# Side-chain swaps in a minibinder against CopI

The surface that this binder covered on CopI, a copper-resistant cuproprotein from Pseudomonadota, was made of loops and short stretches of strand and helix. It combined methionine, isoleucine, glycine and histidine with several acidic residues and arginines.

Target sequence: MKNRILRPALLCVAALFATTAQADAGHDHGSAHAGAHAHDADTPYGRPGDAAKAQRTVRVVMSDTMRFDPATITVRRGETVRFVAANGGRIEHEFVLGTTASLKAHAQEMRAMPDMQHADPGAVRVAAGASGEIVWQFTKAGSFEFACLIPGHFEAGMVGKVVVR

Starting binder, 78 residues: SEEELKERAQKIIFEEYVEAEVKDRKLPKTRRLKQELRALKEAFIKKMREERRPGDPEILEEFMRELDKLLEKFKKAQ

The two are predicted to dock like this:
């Protein structure tokens, strides 16, 4: 399998994070959303995990028929999981954690700016035949999702589920 | 509409796959190859509209296999 090179038209989503960090109470003001670390609010589905604390590895295969295998992953609240997203296809895919709402909104944004690259610890874009890794700690029980947000792929149903108990 | 979005998505995916496969196999884009690829893309869209709801993964899988057969013929003719 030959690797597919991403298009050079990089649109940095993180470039807009600085404008959202305009909360002016002195404390959050100096913390750009993308640059703030210990003071950022966690996502509804957790936060970036410490690889040294990963309790297990879950391999997820992505296919050109717009599927993840397995399509549903169950984890425990508090668990740190290493996801290995393996692209078994011939086109590029992504593994992006989120909620149903956040992934849908992000998919709409990606349709407008298809060459946008992610600088998100909860996301990895994987060339054909390659593998990528995300380490994530799930801090709240609930039903969350993962998806490929490359234009067309999400709309074709390339979505999986993470159940946190 | 949701149906139109699904059909458009499948067309985008198939076009992406065609581009990747032609490039990977280093096939020259001759007039004959372009004509055959256009016909295959048109047949894919027609099949989605006539038999099933847009976004049926079995139809996409079928046409990916038809593409592989087509491109293998062109590769052998080199």
């Amino acid at each position: 399998m030959k690797n597919r090179i991403l298009r050079p038209a990089l649109l940095c989503v993180a470039a807009l994070f600085a404008t959202t960090a305009q909360a002016d109470a002195g404390h959050d003001h100096g913390s750009a959303h993308a640059g703030a670390h210990a003071h950022d609010a966690d996502t509804p589905y957790g936060r970036p995990g410490d690889a040294a604390k990963a309790q297990r590895t879950v391999r997820v295969v992505m296919s050109d028929t717009m599927r993840f295998d397995p399509a549903t992953i169950t984890v425990r609240r508090g668990e740190t999981v290493r996801f290995v997203a393996a692209n078994g296809g011939r086109i590029e895919h992504e593994f992006v954690l989120g909620t149903t709402a956040s992934l849908k909104a992000h998919a709409q944004e990606m349709r407008a700016m298809p060459d946008m690259q992610h600088a998100d610890p909860g996301a990895v874009r994987v060339a054909a035949g390659a593998s990528g890794e995300i380490v994530w700690q799930f801090t709240k029980a609930g039903s969350f999702e993962f998806a490929c947000l490359i234009p067309g792929h999400f709309e074709a149903g390339m979505v999986g589920k993470v159940v946190v108990r | 509409s949701e149906e139109e979005l699904k059909e458009r998505a499948q067309k985008i995916i198939f076009e992406e796959y065609v581009e990747a496969e032609v490039k990977d196999r280093k096939l020259p884009k001759t007039r004959r190859l372009k004509q055959e690829l256009r016909a295959l893309k048109e047949a894919f869209i027609k099949k989605m509209r006539e038999e099933r709801r847009p976004g049926d993964p079995e139809i996409l899988e079928e046409f990916m296999r038809e593409l592989d057969k087509l491109l293998e013929k062109f590769k052998k003719a080199q």

The structures and binding outcomes here were all predicted in silico, with nothing measured.

In the starting binder's first helix, Ala9 lay against target Gly152 and Glu155, and Ile13 against target Met66, Gly152 and His153. Binder Glu16 hydrogen-bonded to target His153, binder Tyr17 rested on target Asp64, Arg90 and Ile91, and binder Glu21 formed a salt bridge with that arginine. From the binder's third helix, Pro57, Glu61 and Met64 covered target Asp64, Thr65 and Arg67. Each variant was built on the running best, beginning with this design.

## L5E

L5E gave a predicted improvement in affinity over the starting design. Binder Leu5, in the first helix, had only grazed target Glu155, and the glutamate made no lasting contact. Elsewhere, binder Leu60 settled against target Thr65. A polar residue may have suited this peripheral position, though the local contacts did not explain the gain. The swap was carried forward.

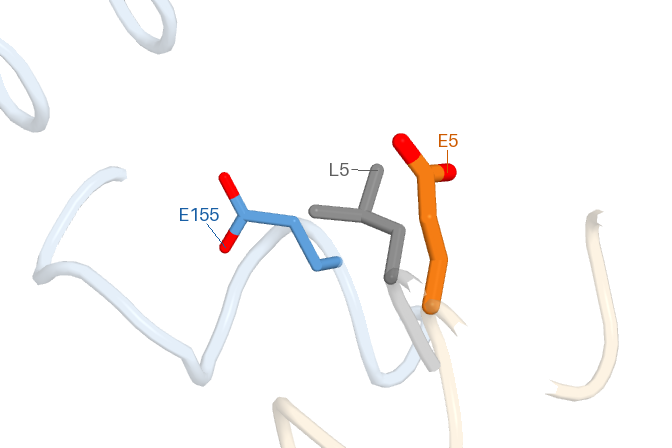
L5E beside target Glu155, with the old side chain in gray, the new one in orange and target residues in blue. Here and below, any dashes link polar atoms that lie close in one sampled model; the description keeps to bonds found in a majority of the models.

## E16R, Y17L, E36L and L37V

After E16R, Y17L, E36L and L37V, predicted affinity was greatly diminished versus the running best. Binder Arg16 lost the hydrogen bond to target His153 and scarcely reached Ile91. Binder Leu17 stayed on target Asp64 but traded Arg90 for Ile91. Positions 36 and 37, in the binder's second helix, had no stable target contact before or after, so the first-helix swaps were the likelier cause. None was kept.

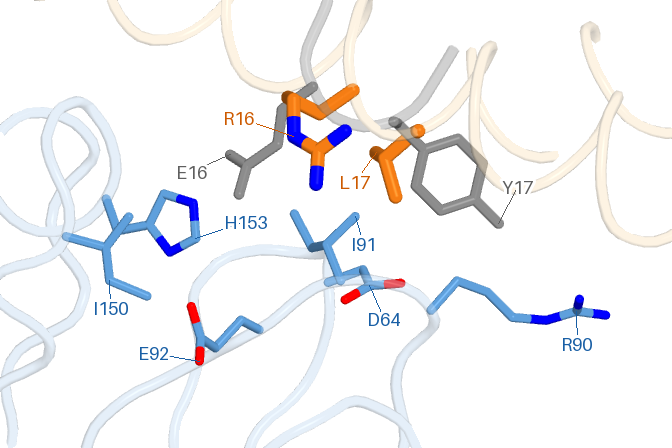
Y17L and E16R with target Asp64, Arg90, Ile91 and His153.

## A9V, E16R, Y17I and M64Q

The variant with A9V, E16R, Y17I and M64Q was judged far worse than the running best in predicted binding, and was dropped. It could not be placed reliably on the target, leaving its contacts unknown. Valine may have crowded target Gly152, or arginine may have cost the bond to target His153 again, but no swap could be singled out.

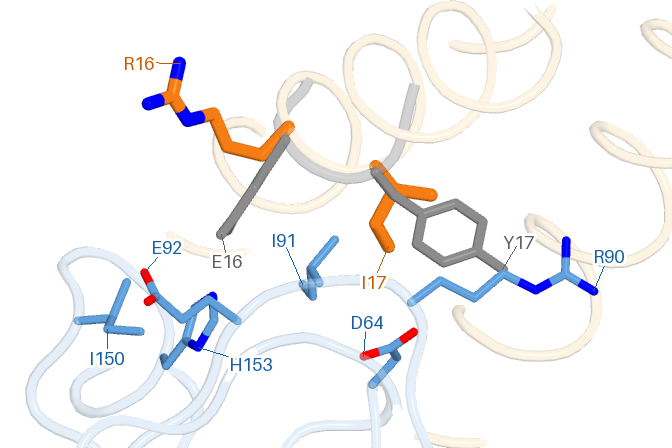
E16R and Y17I laid onto the earlier design's pose, near target Asp64, Arg90, Ile91 and His153.

## Q10M and E16Q

With Q10M and E16Q, modelled binding came out stronger than for the running best. Binder Gln16 kept the packing on target Ile91 and the hydrogen bond to His153, and added a bond to the backbone of target Pro151. An amide can donate a hydrogen bond to a backbone carbonyl, which a charged carboxylate cannot.

Binder Met10 brushed target Ala156, where glutamine had made no regular contact. Binder Ile13 regained its packing on target His153, and binder Glu5 came against target Glu155 despite their shared charge. The backbone bond was a plausible source of the gain, but neither swap was tested alone. Both were carried forward.

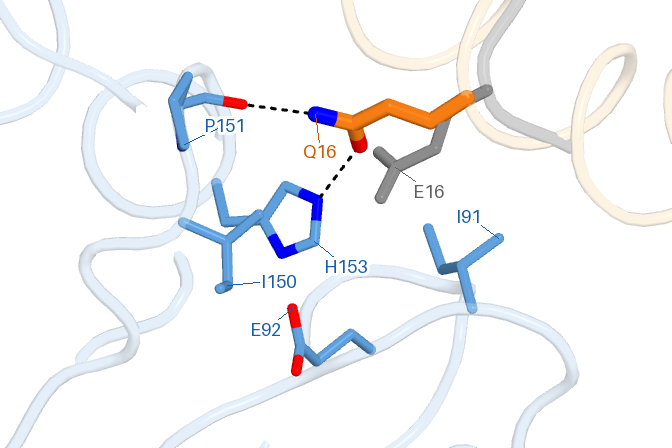
E16Q with target Ile91, Pro151 and His153.

## Q16K, Y17W, A20G and P57K

The Q16K, Y17W, A20G and P57K variant was predicted to bind far less tightly than the running best. No dependable pose emerged, so explanations were tentative. In the binder, Lys16 removed the hydrogen-bonding amide, Trp17 added bulk, and Gly20 may have loosened the helix. Binder Lys57 also put a positive charge where proline had met target Arg67. The set was discarded.

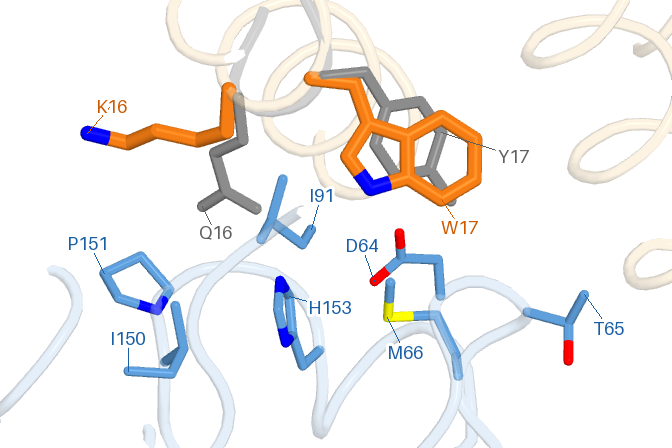
Y17W and Q16K laid onto the earlier design's pose, near target Asp64, Ile91, Pro151 and His153.

## P54I

P54I brought no real departure from the running best in predicted affinity. Neither proline nor isoleucine at this binder loop position held a contact with CopI, so the new hydrophobic side chain apparently had nothing to grip there. The proline stayed.

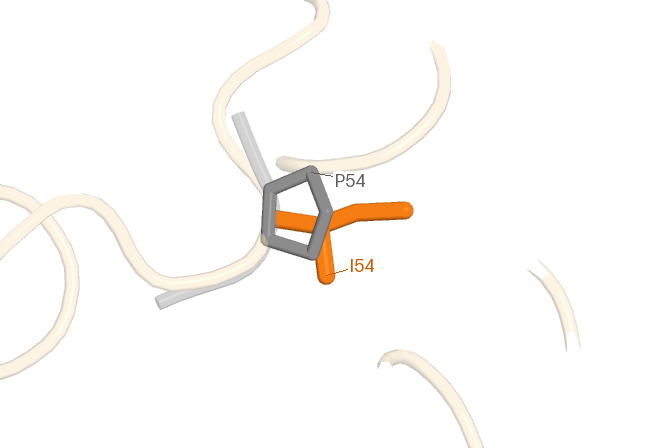
P54I with the old binder laid onto the new pose and no target residue close enough to draw.

## E5P, Q16M, Y17Q and P57D

E5P, Q16M, Y17Q and P57D left computed affinity sharply diminished, and the running best stood. The binder's placement became uncertain. Its Met16 could not have reproduced glutamine's hydrogen bonds, Gln17 removed the ring beside target Asp64, and Pro5 may have disturbed the helix. Any attraction between binder Asp57 and target Arg67 did not rescue the combination.

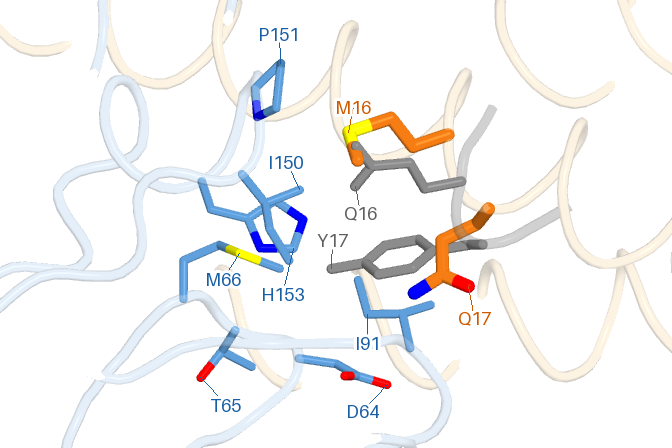
Q16M and Y17Q with target Asp64, Ile91, Pro151 and His153.

## Y17D

Compared with the running best, Y17D was judged worse in predicted binding. The binder's tyrosine had leaned on target Asp64, whereas aspartate set one negative charge beside another. Binder Glu21 also drew near that acid, binder Met64 lost its contact with it, and binder Gln16 lost its bond to target Pro151. Charge repulsion and the missing ring probably outweighed new packing by binder Ala20 and Asp24 on target Arg90. The tyrosine was retained.

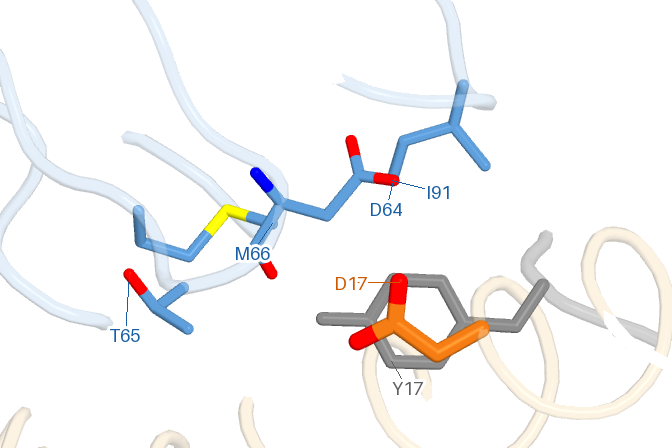
Y17D with target Asp64, Thr65, Met66 and Ile91.

## I13L and Y17R

With I13L and Y17R, predicted binding came out weaker than for the running best. Binder Leu13 still met target Met66, Gly152 and His153, while binder Arg17 lay along target Asp64 and Ile91 and bonded to the former's backbone. The pose shifted, however. Binder Ala9 left target Gly152, binder Lys6 replaced Glu5 against target Glu155, and binder Met10 settled on target Ala156. The altered side-chain shapes may have seated the helix less well. Neither swap was kept.

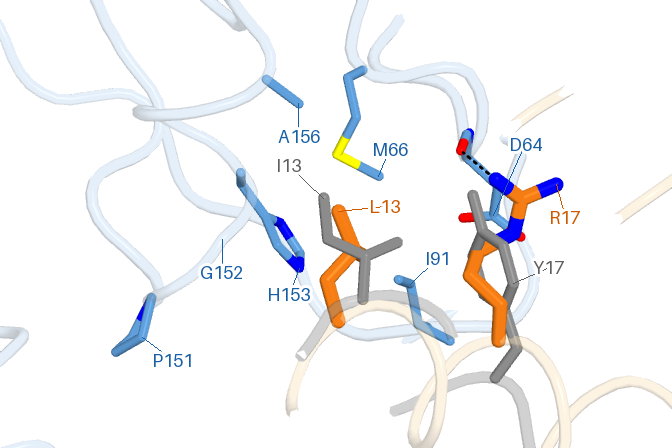
I13L and Y17R with target Asp64, Met66, Ile91, Gly152 and His153.

## E5S

The E5S variant was expected to bind less tightly than the running best. Serine removed the like-charge pairing of binder Glu5 with target Glu155, but also gave up the packing there. Glutamate's reach or greater helix propensity may have mattered, although the earlier result with leucine, itself a good helix former, suggested that its charge or polarity counted too. The glutamate remained.

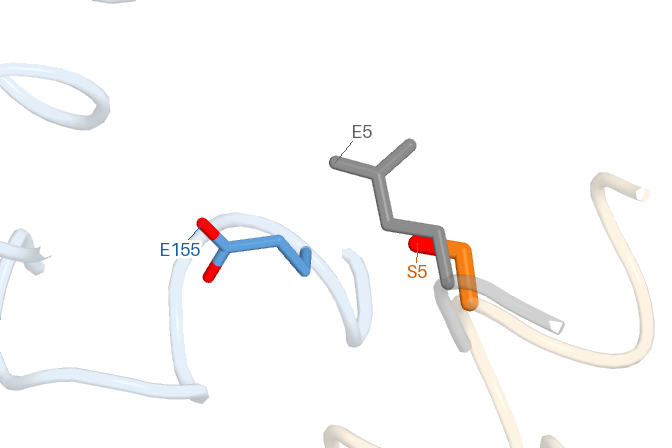
E5S beside target Glu155.

## E5D, I13M, Q16T and L60F

E5D, I13M, Q16T and L60F produced a steep decline from the running best in predicted affinity, and were set aside. There was no trustworthy pose to inspect. The binder's shorter Asp5 and Thr16 may have fallen short of their old partners, while its Met13 and Phe60 changed the shapes facing target Met66 and Thr65. Their effects could not be separated.

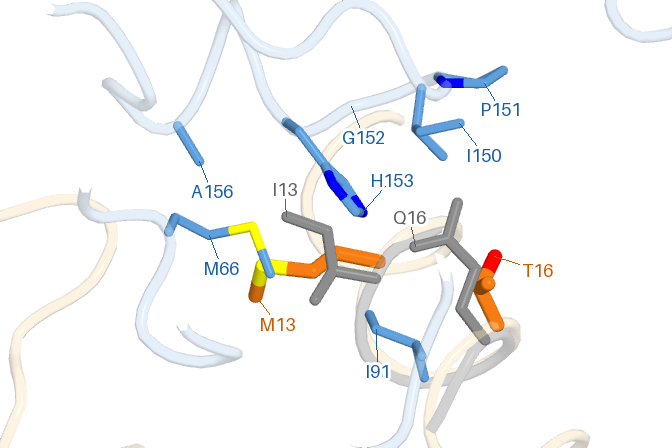
I13M and Q16T laid onto the earlier design's pose, near target Met66, Ile91, Pro151 and His153.

## L37V, G55A, M64L and K73Q

After L37V, G55A, M64L and K73Q, computed affinity improved over the running best. In a binder loop, Gly55 had only skimmed target Arg67 and Ala156, and alanine now packed against the latter. Binder Leu64 touched target Asp64 more lightly than methionine had, and binder Tyr17 gained a hydrogen bond to that aspartate. Binder Glu21 stopped packing on target Arg90, while binder positions 37 and 73 stayed out of the interface.

The added methyl and the tyrosine bond were both reasonable explanations, though no swap could take the credit alone. All four were carried forward.

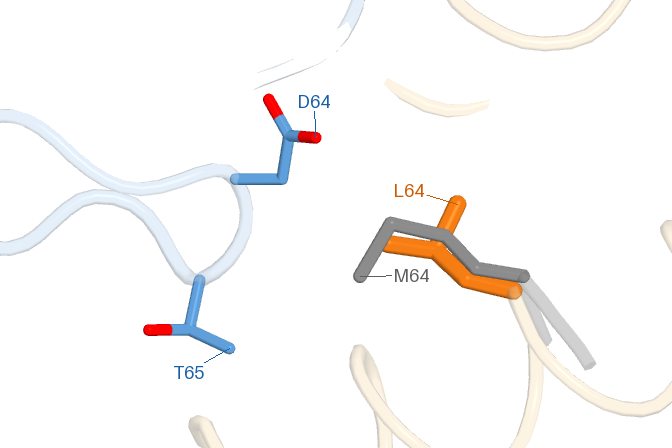
Binder M64L with target Asp64 and Thr65.

## L64R

L64R was judged far worse than the running best in modelled binding. One might have expected binder Arg64 to pair with nearby target Asp64, but it lay against target Arg90, which binder Arg25 also approached. Binder Tyr17, Ala55 and Pro57 lost their packing on target Met66, Ala156 and Arg67, respectively. The clustered positive charge probably unsettled the wider interface. The leucine stayed.

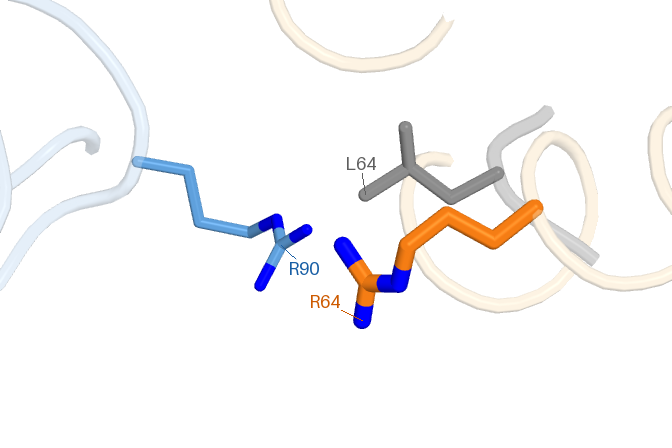
L64R beside target Arg90, with the old binder laid onto the new pose.

## Y17V and P57E

With Y17V and P57E, computed binding came out weaker than for the running best. Binder Tyr17 had by now spanned target Asp64, Met66, Arg90 and Ile91, bonding to the aspartate's side chain and backbone. Valine reached only the isoleucine, and binder Ile12 lost contact with target Pro151. Binder Glu57 added a salt bridge to target Arg67, and binder Ala20 and Glu21 closed on target Arg90, but these gains apparently could not replace the tyrosine. Both swaps were dropped.

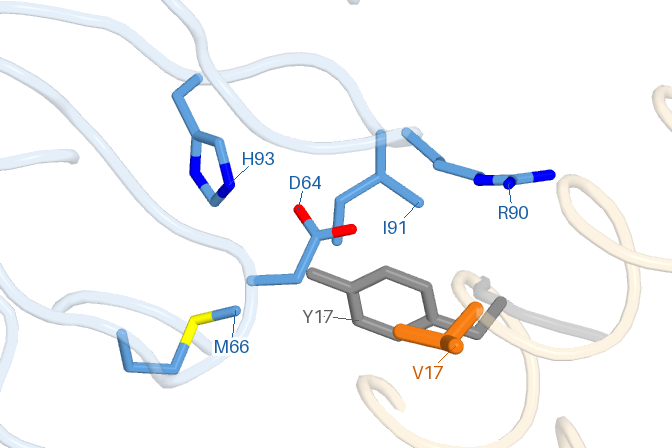
Y17V with target Asp64, Met66, Arg90, Ile91 and His93.

## I12E, Y17R, D24K and P54E

The I12E, Y17R, D24K and P54E variant was predicted to bind much less tightly than the running best. Binder Glu12 exchanged packing on target Pro151 for a salt bridge with Arg111. Binder Arg17 paired with target Asp64, but lost the contact with Met66 and sat near target Arg90, as did binder Arg25. Binder positions 24 and 54 made no persistent contact in either form. Lost packing and charge repulsion likely outweighed the salt bridges, and the variant was not kept.

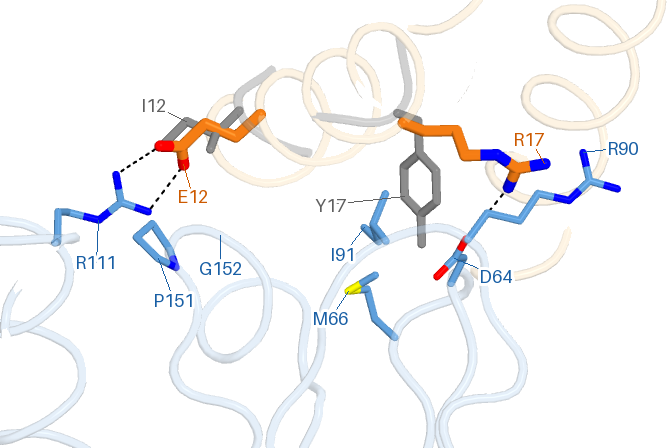
Y17R and I12E with target Asp64, Met66, Arg90, Arg111 and Pro151.

## E5P and A55L

E5P and A55L gave a decline from the running best in predicted affinity. Binder Glu5 had by this stage formed a salt bridge with target Arg111 while touching Glu155, and proline did neither. Binder Leu55 still met target Ala156 but found no new partner. Binder Tyr17 lost its bond to the backbone of target Asp64, and binder Pro57 and Leu60 came away from target Arg67 and Thr65, respectively. The lost bridge, a disturbed helix or extra loop bulk could each have contributed. Neither swap was adopted.

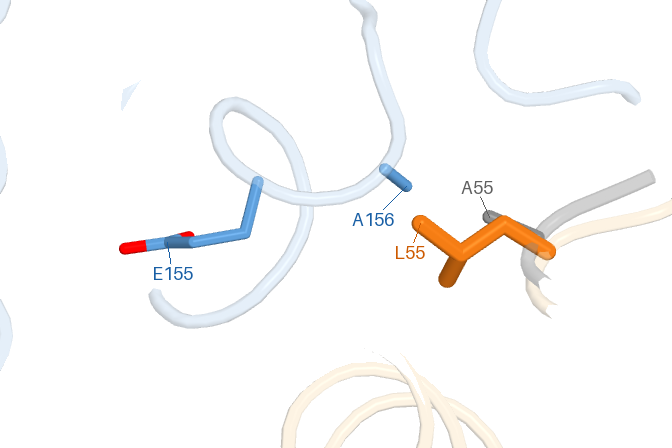
A55L with target Glu155 and Ala156.

## The resulting design

The overall best carried L5E, Q10M, E16Q, L37V, G55A, M64L and K73Q. Its predicted binding was far better than the starting design's, and its interface was modelled with confidence.

Final sequence: SEEEEKERAMKIIFEQYVEAEVKDRKLPKTRRLKQEVRALKEAFIKKMREERRPADPEILEEFLRELDKLLEQFKKAQ

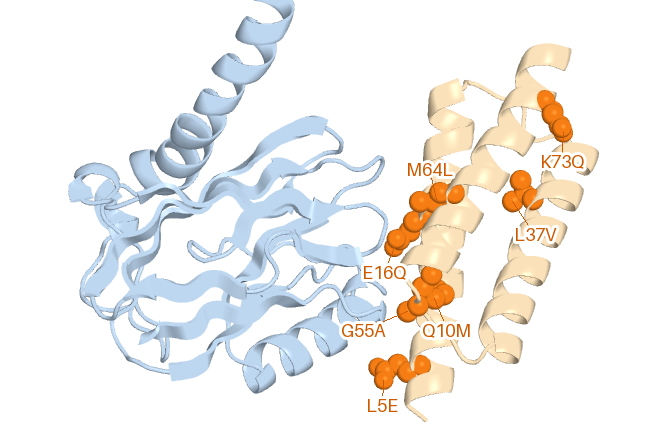
The whole final complex, with the target in pale blue, the binder in pale orange and side chains that differ from the start as orange spheres.

## What CopI wanted from a binder

The predictions favored an interface carried mainly by the binder's first helix. There, small Ala9 lay on target Gly152, hydrophobic Ile12 on target Pro151, and Ile13 on target Met66, Gly152 and His153. Binder position 16 suited an amide that bonded to both target His153 and the Pro151 backbone. Binder position 17 suited tyrosine, which combined broad packing with hydrogen bonds to target Asp64. Every variant that replaced this glutamine or tyrosine fared worse, although only Y17D was tested alone.

Around that core, the predictions favored binder Glu5 and Glu21, which ended up opposite target Arg111 and Arg90. The binder's small Ala55 sat on target Ala156, while its Pro57, Leu60 and Glu61 covered the target stretch from Thr65 to Arg67.

The clearest things to avoid were an acid at binder position 17, beside target Asp64, and added positive charge near target Arg90. Variants that gained salt bridges while giving up the tyrosine's packing and hydrogen bonds were still predicted to bind more weakly.